# Side-chain swaps in a minibinder against a Bacillota methyltransferase domain-containing protein

The target is a methyltransferase domain-containing protein from Bacillota.

Target sequence: MINKMVFYLKVGYKLFKKEVVSKEDYRAEYDKVSDTYNHWLEEMGTHSDNIIYSKYIDPNKELKILDFACGTGYITKGLLDKSENYKITAVDQSGKMLEKLNAVNKDKVTIINSDGIEFLKKSNEKFDVIFFGWALSYFNHHDLFKLFNNALKPQGILAIITNVHGTLDKIEEIFLEVMREKEKEVIKPMDIRLNLPKGKKGLVKWCRQYDFKVLEVDEGEVFFRFKEPEELMEWLNITGALAGTKKIFNNYNEVEPLIVEKIKKEKYKNEAYEINHKFAYGVFRKE

Starting binder sequence: VDKERLLELMEEALRLNEELNALPEGKEKLETLFKTIIVGRQVMAALAEYEKEEGGYENFVRIMLSKIRESIPENLAYVERMVAEQEAQ

Computed backbone of the complex, before any changes:
């Protein structure tokens, strides 16, 4: 009776105290999918083209560009295709992700394996443009946007694409149900999805707080459909969408079958199991 | 409502629940239950206000508010039953 709400109070308390799955746990699981990440790129990564090919980022100018948390280098490669005039610094903490970038033109690209926050704090270098794709949920946006502002030249450009509130919403609901049913297996909650902006308006609000004026912004939603719940679970595992979730539980192997069962019980459209990705992107000028 | 105030209310609610589970049936348990209901309502109000201002926890907040709301009728029914049993003796 009274105890029915206690689990959610405990989870909420831990979330707001930041007693959550660590940043290192997220990254460790993210590294495991570096070879299969191309599945995600085929469906979602091409939306990064909206910031790569922005008219506000002139291909005829010699620009000094930071690709922050660059992953396998989709944005860096796109920028090299867009212009021969760019000099790109590509920074990521994952050495395995950066290996996918080794074949690029070394005269145009400097690859740095570093914690991105530490890189920004230690670097005295100022950039004309900072690109930041898909990794916002791994960072405190107040800390990050201050550092981006400081790392940009006057009138420099911040180009962002990110997941937003409501992405993978059915999966988040399933995990909360599983955590309650497997309360004894729960070590700590995961905060990664709870730190996302509310659509394009939320992204603009966050950027404006740090003296970024909007030049362009838009949003989108993509749905992925699977015939069997096992296929959806496999896709989540190989794309890194569930990075860090194994650390929520003491014995994940006993929990995973329940996750699949919950997915199977979900309503679906057109006789398929459907999940969503909501995202926003924008190009902003430092003023 | 700021984050620190929200945490204080959550911590108080958790502390009261521990006291409640340790108490035997009787007047003190009923008094502690009543306090828990009051603090639970305060957590609901603070959490809803925090989400309006900060955002980002919408699914969790929705679920937590739903569970707190569900508990109130059961807690009140328990209090009414215990009062009735006490008056019958």
């Amino acid at each position: 009776m009274i105890n029915k709400m206690v689990f959610y109070l405990k989870v909420g308390y831990k979330l707001f105290k930041k007693e959550v799955v660590s940043k290192e746990d997220y990254r460790a699981e993210y590294d495991k999918v570096s070879d299969t990440y191309n599945h995600w790129l085929e469906e979602m990564g091409t939306h990064s083209d909206n910031i790569i090919y922005s008219k506000y980022i002139d291909p005829n100018k010699e620009l000094k560009i930071l690709d922050f948390a660059c992953g396998t280098g989709y944005i860096t490669k796109g920028l090299l295709d867009k212009s021969e005039n760019y000099k790109i610094t590509a920074v990521d903490q994952s050495g395995k992700m950066l290996e996918k970038l080794n074949a690029v033109n070394k005269d145009k690209v400097t690859i740095i394996n570093s914690d991105g926050i530490e890189f920004l704090k230690k670097s005295n270098e100022k950039f004309d443009v900072i690109f930041f794709g898909w990794a916002l949920s791994y960072f405190n946006h107040h800390d990050l946007f201050k550092l981006f502002n400081n790392a940009l030249k006057p009138q420099g450009i911040l180009a962002i694409i990110t997941n937003v509130h409501g992405t993978l919403d059915k999966i988040e609901e399933i995990f909360l149900e599983v955590m309650r049913e497997k309360e004894k297996e729960v070590i700590k909650p995961m905060d990664i999805r709870l730190n996302l902006p509310k659509g394009k308006k939320g992204l603009v609000k966050w950027c404006r707080q740090y003296d970024f004026k909007v030049l362009e912004v838009d949003e989108g939603e993509v749905f992925f459909r699977f015939k069997e719940p096992e296929e959806l679970m496999e896709w989540l595992n190989i794309t890194g969408a569930l990075a860090g979730t194994k650390k929520i539980f003491n014995n994940y192997n006993e929990v995973e079958p329940l996750i699949v069962e919950k997915i199977k019980k979900e309503k679906y459209k057109n006789e398929a199991y459907e999940i969503n990705h909501k995202f926003a992107y924008g190009v902003f000028r430092k003023e | 409502v700021d984050k620190e105030r929200l945490l204080e209310l959550m911590e108080e609610a958790l502390r009261l629940n521990e006291e409640l589970n340790a108490l035997p049936e009787g007047k003190e348990k009923l008094e502690t239950l009543f306090k828990t209901i009051i603090v639970g309502r305060q957590v609901m109000a603070a959490l809803a206000e925090y989400e309006k201002e900060e955002g980002g926890y919408e699914n969790f907040v929705r679920i937590m508010l739903s569970k707190i709301r569900e508990s109130i009728p059961e807690n009140l029914a328990y209090v009414e039953r215990m009062v009735a049993e006490q008056e019958a003796q």

Every structure and outcome here is a computed prediction, with no experiment behind it.

## K67→E

Problem: The starting binder is the first template. What does reversing a charge in helix 3 with K67→E do?

Solution: The mutant scores about level with the template, which stays. Lysine and glutamate both rest against target Y8, suggesting that this contact depends on the side chain's carbon stem more than its charge.

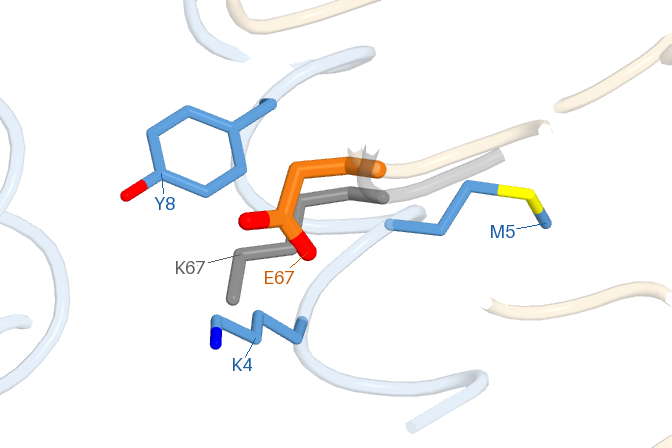
K67→E near target K4, M5 and Y8, with the old side chain gray, the new one orange and target residues blue. Throughout, dashed lines are the polar contacts of just the one model drawn; some don't hold up in repeat predictions, and the text doesn't count them.

## L7→K

Problem: How does L7→K, in helix 1, fare?

Solution: It brings a large predicted loss and is dropped. Leucine lies against target Y13, F16 and K17, whereas the mutant cannot be placed reliably. A positive charge plausibly suits neither the aromatic rings nor the neighbouring lysine.

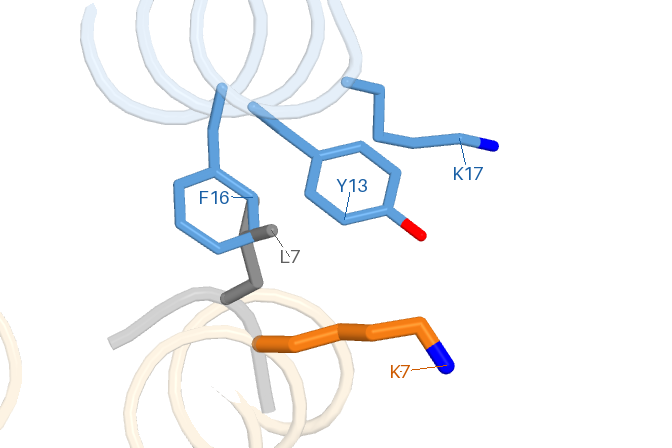
L7→K with target Y13, F16 and K17.

## I63→V

Problem: Does shortening a helix 3 side chain with I63→V matter?

Solution: The modelled interface is about as good as before, and the template keeps isoleucine. Valine preserves the contact with target L176 and also meets Y8, while binder N75 gains a hydrogen bond to the target M1 backbone. Either branched, nonpolar residue seems to fit.

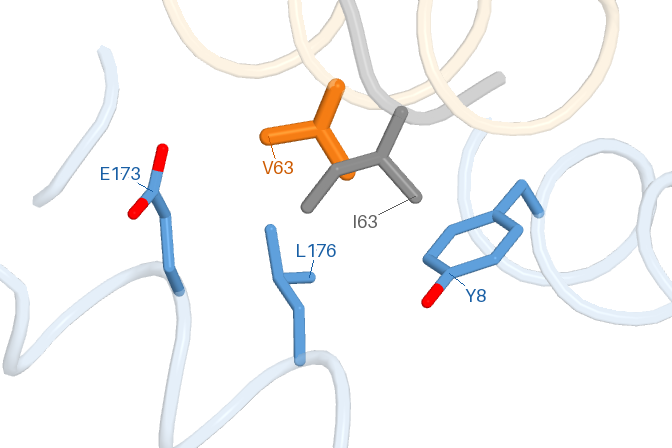
I63→V with target Y8, E173 and L176.

## E53→D

Problem: What follows from E53→D in helix 2?

Solution: There is no clear predicted change, so the template stands. The swap keeps the charge, and neither side chain makes lasting contact with the target.

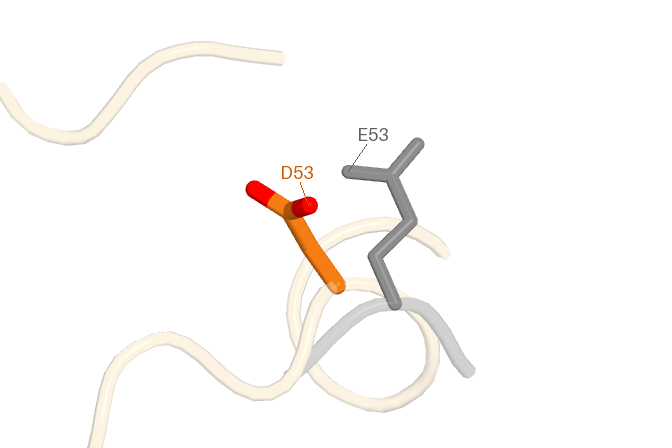
E53→D, with no target residue near enough to show.

## L7→F

Problem: What if position 7 becomes aromatic, through L7→F?

Solution: The mutant is a poorer predicted binder and is set aside. Leucine's contacts with target Y13, F16 and K17 give way to an uncertain placement. Phenylalanine is also nonpolar, so its larger, flatter shape may be the difficulty.

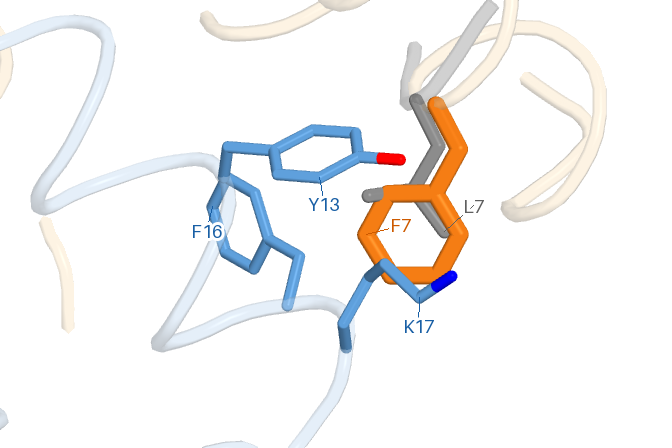
L7→F laid onto the template's pose, with target Y13, F16 and K17.

## E51→F

Problem: How does the design respond to E51→F in helix 2?

Solution: The modelled interface improves, and this mutant becomes the template. Glutamate has no steady partner, but phenylalanine reaches target G12 and L15. Because glycine has no side chain, it probably leaves room for the ring to cover nonpolar surface.

Elsewhere, binder T36, M44 and L47 gain contacts with target I2, L9 and G12, respectively. Some helix 1 contacts go, including binder K3's hydrogen bond to the target F16 backbone.

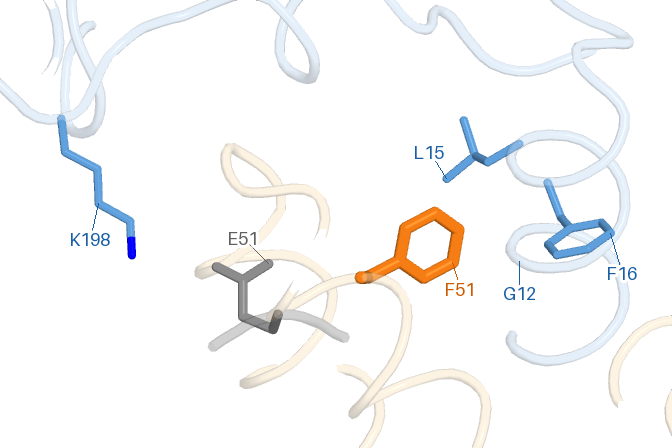
E51→F with target G12, L15, F16 and K198.

## E11→Y

Problem: What does E11→Y, in helix 1, do to the new template?

Solution: The mutant scores far below it and is discarded. In this template, glutamate leans on target Y13 and hydrogen-bonds to it, while tyrosine only grazes that residue. Binder F51 also loses target G12. The bulky ring apparently cannot reproduce the carboxylate's interaction.

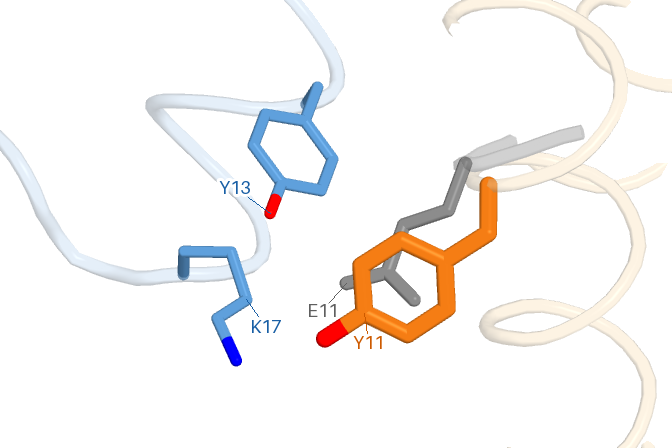
E11→Y with target Y13 and K17.

## E11→M

Problem: And how does a flexible, nonpolar residue fare there, with E11→M?

Solution: The predicted loss is large, so E11 stays. The mutant has no dependable placement on the target. Methionine resembles glutamate in length but is a weak hydrogen-bond acceptor, so both swaps here suggest that the bond to target Y13 matters.

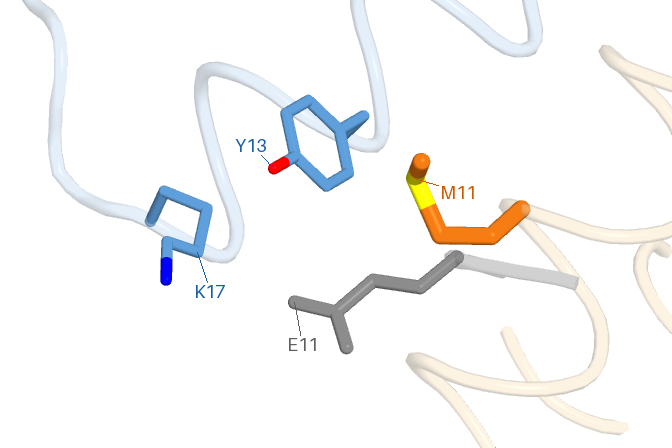
E11→M with target Y13 and K17.

## M44→A

Problem: What comes of trimming a helix 2 side chain with M44→A?

Solution: The mutant is a better predicted binder and takes over as the template. Methionine presses on target Y8 and L9, whereas alanine just brushes L9, and binder L14 loses L9 too. These contacts do not explain the gain, though relief of crowding or alanine's preference for helices might.

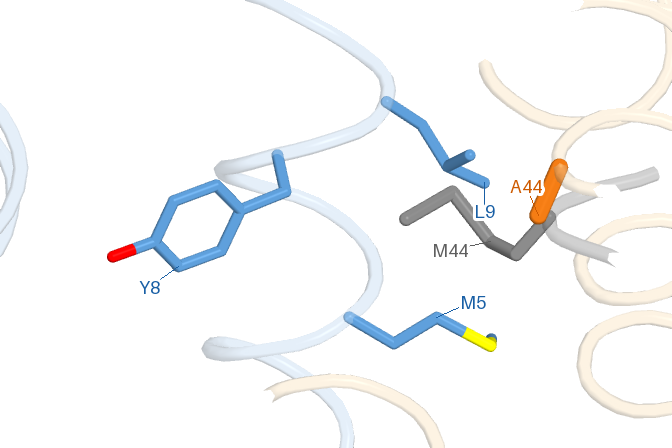
M44→A with target M5, Y8 and L9.

## N59→R

Problem: How does N59→R, in helix 3, compare?

Solution: The modelled interface deteriorates sharply, and the swap is dropped. Asparagine hydrogen-bonds to target E172. Arginine forms a salt bridge with the same residue, but binder Y57 loses its packing and hydrogen bond with target D191. The longer side chain may disturb the neighbouring loop, outweighing the charge pairing.

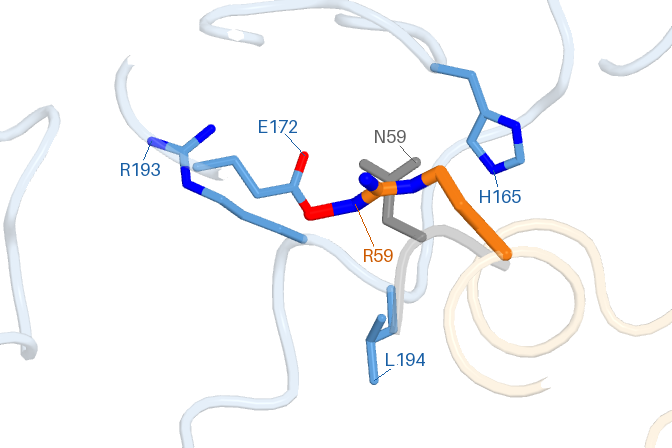
N59→R with target H165, E172, R193 and L194.

## L6→Y

Problem: What is the effect of L6→Y in helix 1?

Solution: This mutant is a much poorer predicted binder, so the template holds. Tyrosine keeps leucine's contact with target F16, adds one with Y13 and hydrogen-bonds to the Y13 backbone. However, binder M10 loses target F16 and picks up L9. The ring may be displacing a neighbour that already fits well.

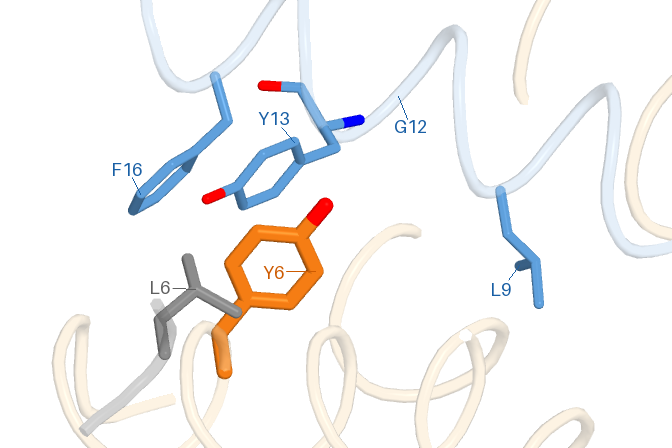
L6→Y with target L9, G12, Y13 and F16.

## L14→F

Problem: Further along helix 1, what does L14→F do?

Solution: It yields a predicted gain and joins E51→F and M44→A in the template. Leucine touches target K10 and Y13, and phenylalanine extends that reach to V6 and L9. The ring probably covers this largely nonpolar helix face more fully. Binder L47 also gains target L9, although binder I63 and M64 lose Y8 and binder L7 loses F16.

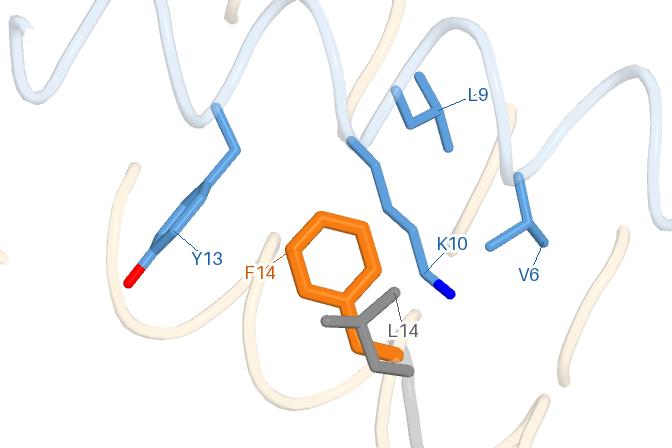
L14→F with target V6, L9, K10 and Y13.

## S71→L

Problem: How does a larger side chain in helix 3 fare, with S71→L?

Solution: The mutant scores below the template and is not kept. Leucine settles against target K4 and M5, which serine only skims. Binder N17 and N21 gain hydrogen bonds to target N3, but binder N59 loses its bond to the D169 backbone, and R62 its salt bridge to E173. The added bulk may shift the binder away from this acidic patch.

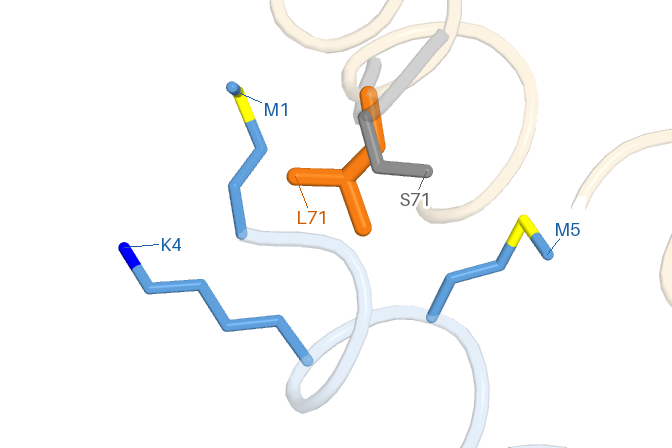
S71→L with target M1, K4 and M5, the old binder laid onto the new pose.

## L7→Q

Problem: What about a neutral, polar residue at position 7, through L7→Q?

Solution: The result is a predicted loss, and leucine remains. Glutamine hardly reaches target Y13, which leucine lies against, and binder M10 loses target F16. Together with lysine and phenylalanine, this suggests that the site favors both leucine's shape and its nonpolar character.

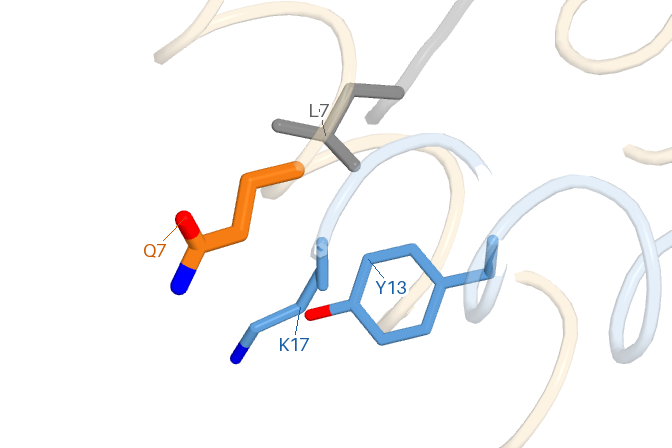
L7→Q with target Y13 and K17.

## Y78→R

Problem: What happens with Y78→R, late in helix 3?

Solution: The mutant falls far below the template in score and is rejected. Tyrosine rests on target M1, while arginine merely grazes I2. Binder N59 loses target D169, and binder K67 loses a salt bridge to target E177. The ring may steady the helix against the target's nonpolar N-terminus.

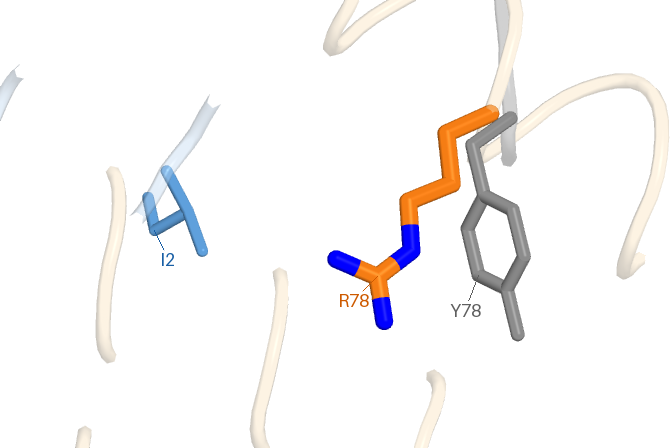
Y78→R with target I2, the old binder laid onto the new pose.

## K29→F

Problem: What does K29→F, in helix 2, change?

Solution: The modelled interface deteriorates greatly, so K29 stays. Neither residue contacts the target steadily, leaving no direct explanation. The effect may be indirect: binder F14 loses target V6, L47 loses target L9, and N59 loses its hydrogen bond to the target D169 backbone.

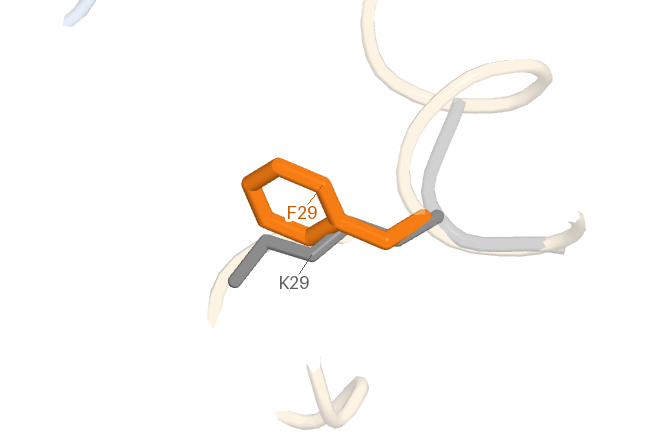
K29→F, the old binder laid onto the new pose, with no target residue near enough to show.

## F51→L

Problem: How does leucine compare with the ring at position 51, in F51→L?

Solution: The mutant is a poorer predicted binder, and the template is unchanged. Phenylalanine now sits against target L15 and F16, but leucine, like the original glutamate, finds no steady partner. Binder L47 also loses target L9, and binder N59 loses D169. The position seems to need the ring's reach.

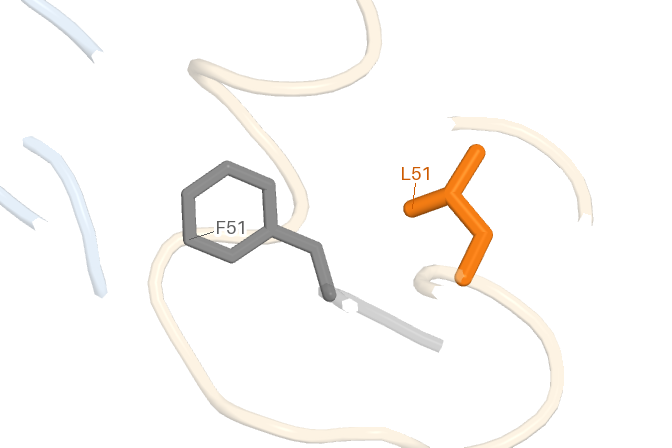
F51→L, the old binder laid onto the new pose, with no target residue near enough to show.

## The final design

The best design carries E51→F, M44→A and L14→F. It is a far better predicted binder than the start, and its interface is modelled with confidence.

Final binder sequence: VDKERLLELMEEAFRLNEELNALPEGKEKLETLFKTIIVGRQVAAALAEYFKEEGGYENFVRIMLSKIRESIPENLAYVERMVAEQEAQ

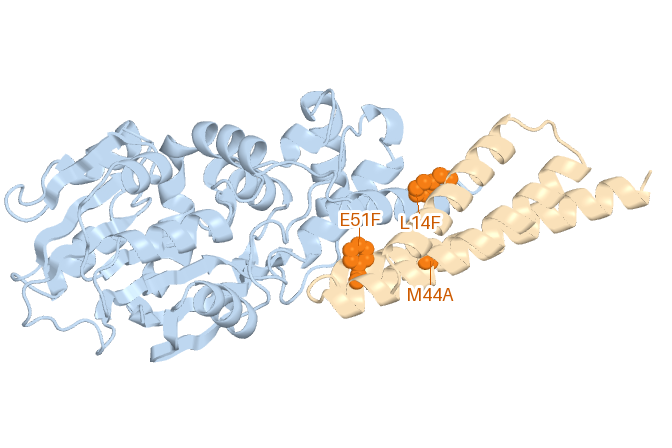
The final complex, with the target pale blue, the binder pale orange and side chains that differ from the start as orange spheres.

## What this target wants

The predictions favor nonpolar coverage of the target's N-terminal helix. Binder F14 spans target V6, L9, K10 and Y13, while F51 covers L15 and F16. Leucine is preferred at binder positions 6 and 7, against target F16 and Y13, and tyrosine at 78, against M1. Binder M10 and F60 add packing but are never varied. Position 44 does better with alanine than methionine, and 63 accepts isoleucine or valine.

Polar contacts border this surface. The models favor a short amide at binder 59, hydrogen-bonded to target E172 and the D169 backbone, alongside binder Y57's bond to D191 and R62's salt bridge to E173. They also favor glutamate at binder 11, although its bond to target Y13 is not a steady feature of the final model.

The predictions argue against extra bulk at binder 6, 7, 59 and 71, polar residues at 7, tyrosine or methionine at 11, arginine at 78, leucine at 51 and phenylalanine at 29. A new hydrogen bond, salt bridge or packing contact can accompany a predicted loss, so each is best judged together with what its neighbours give up.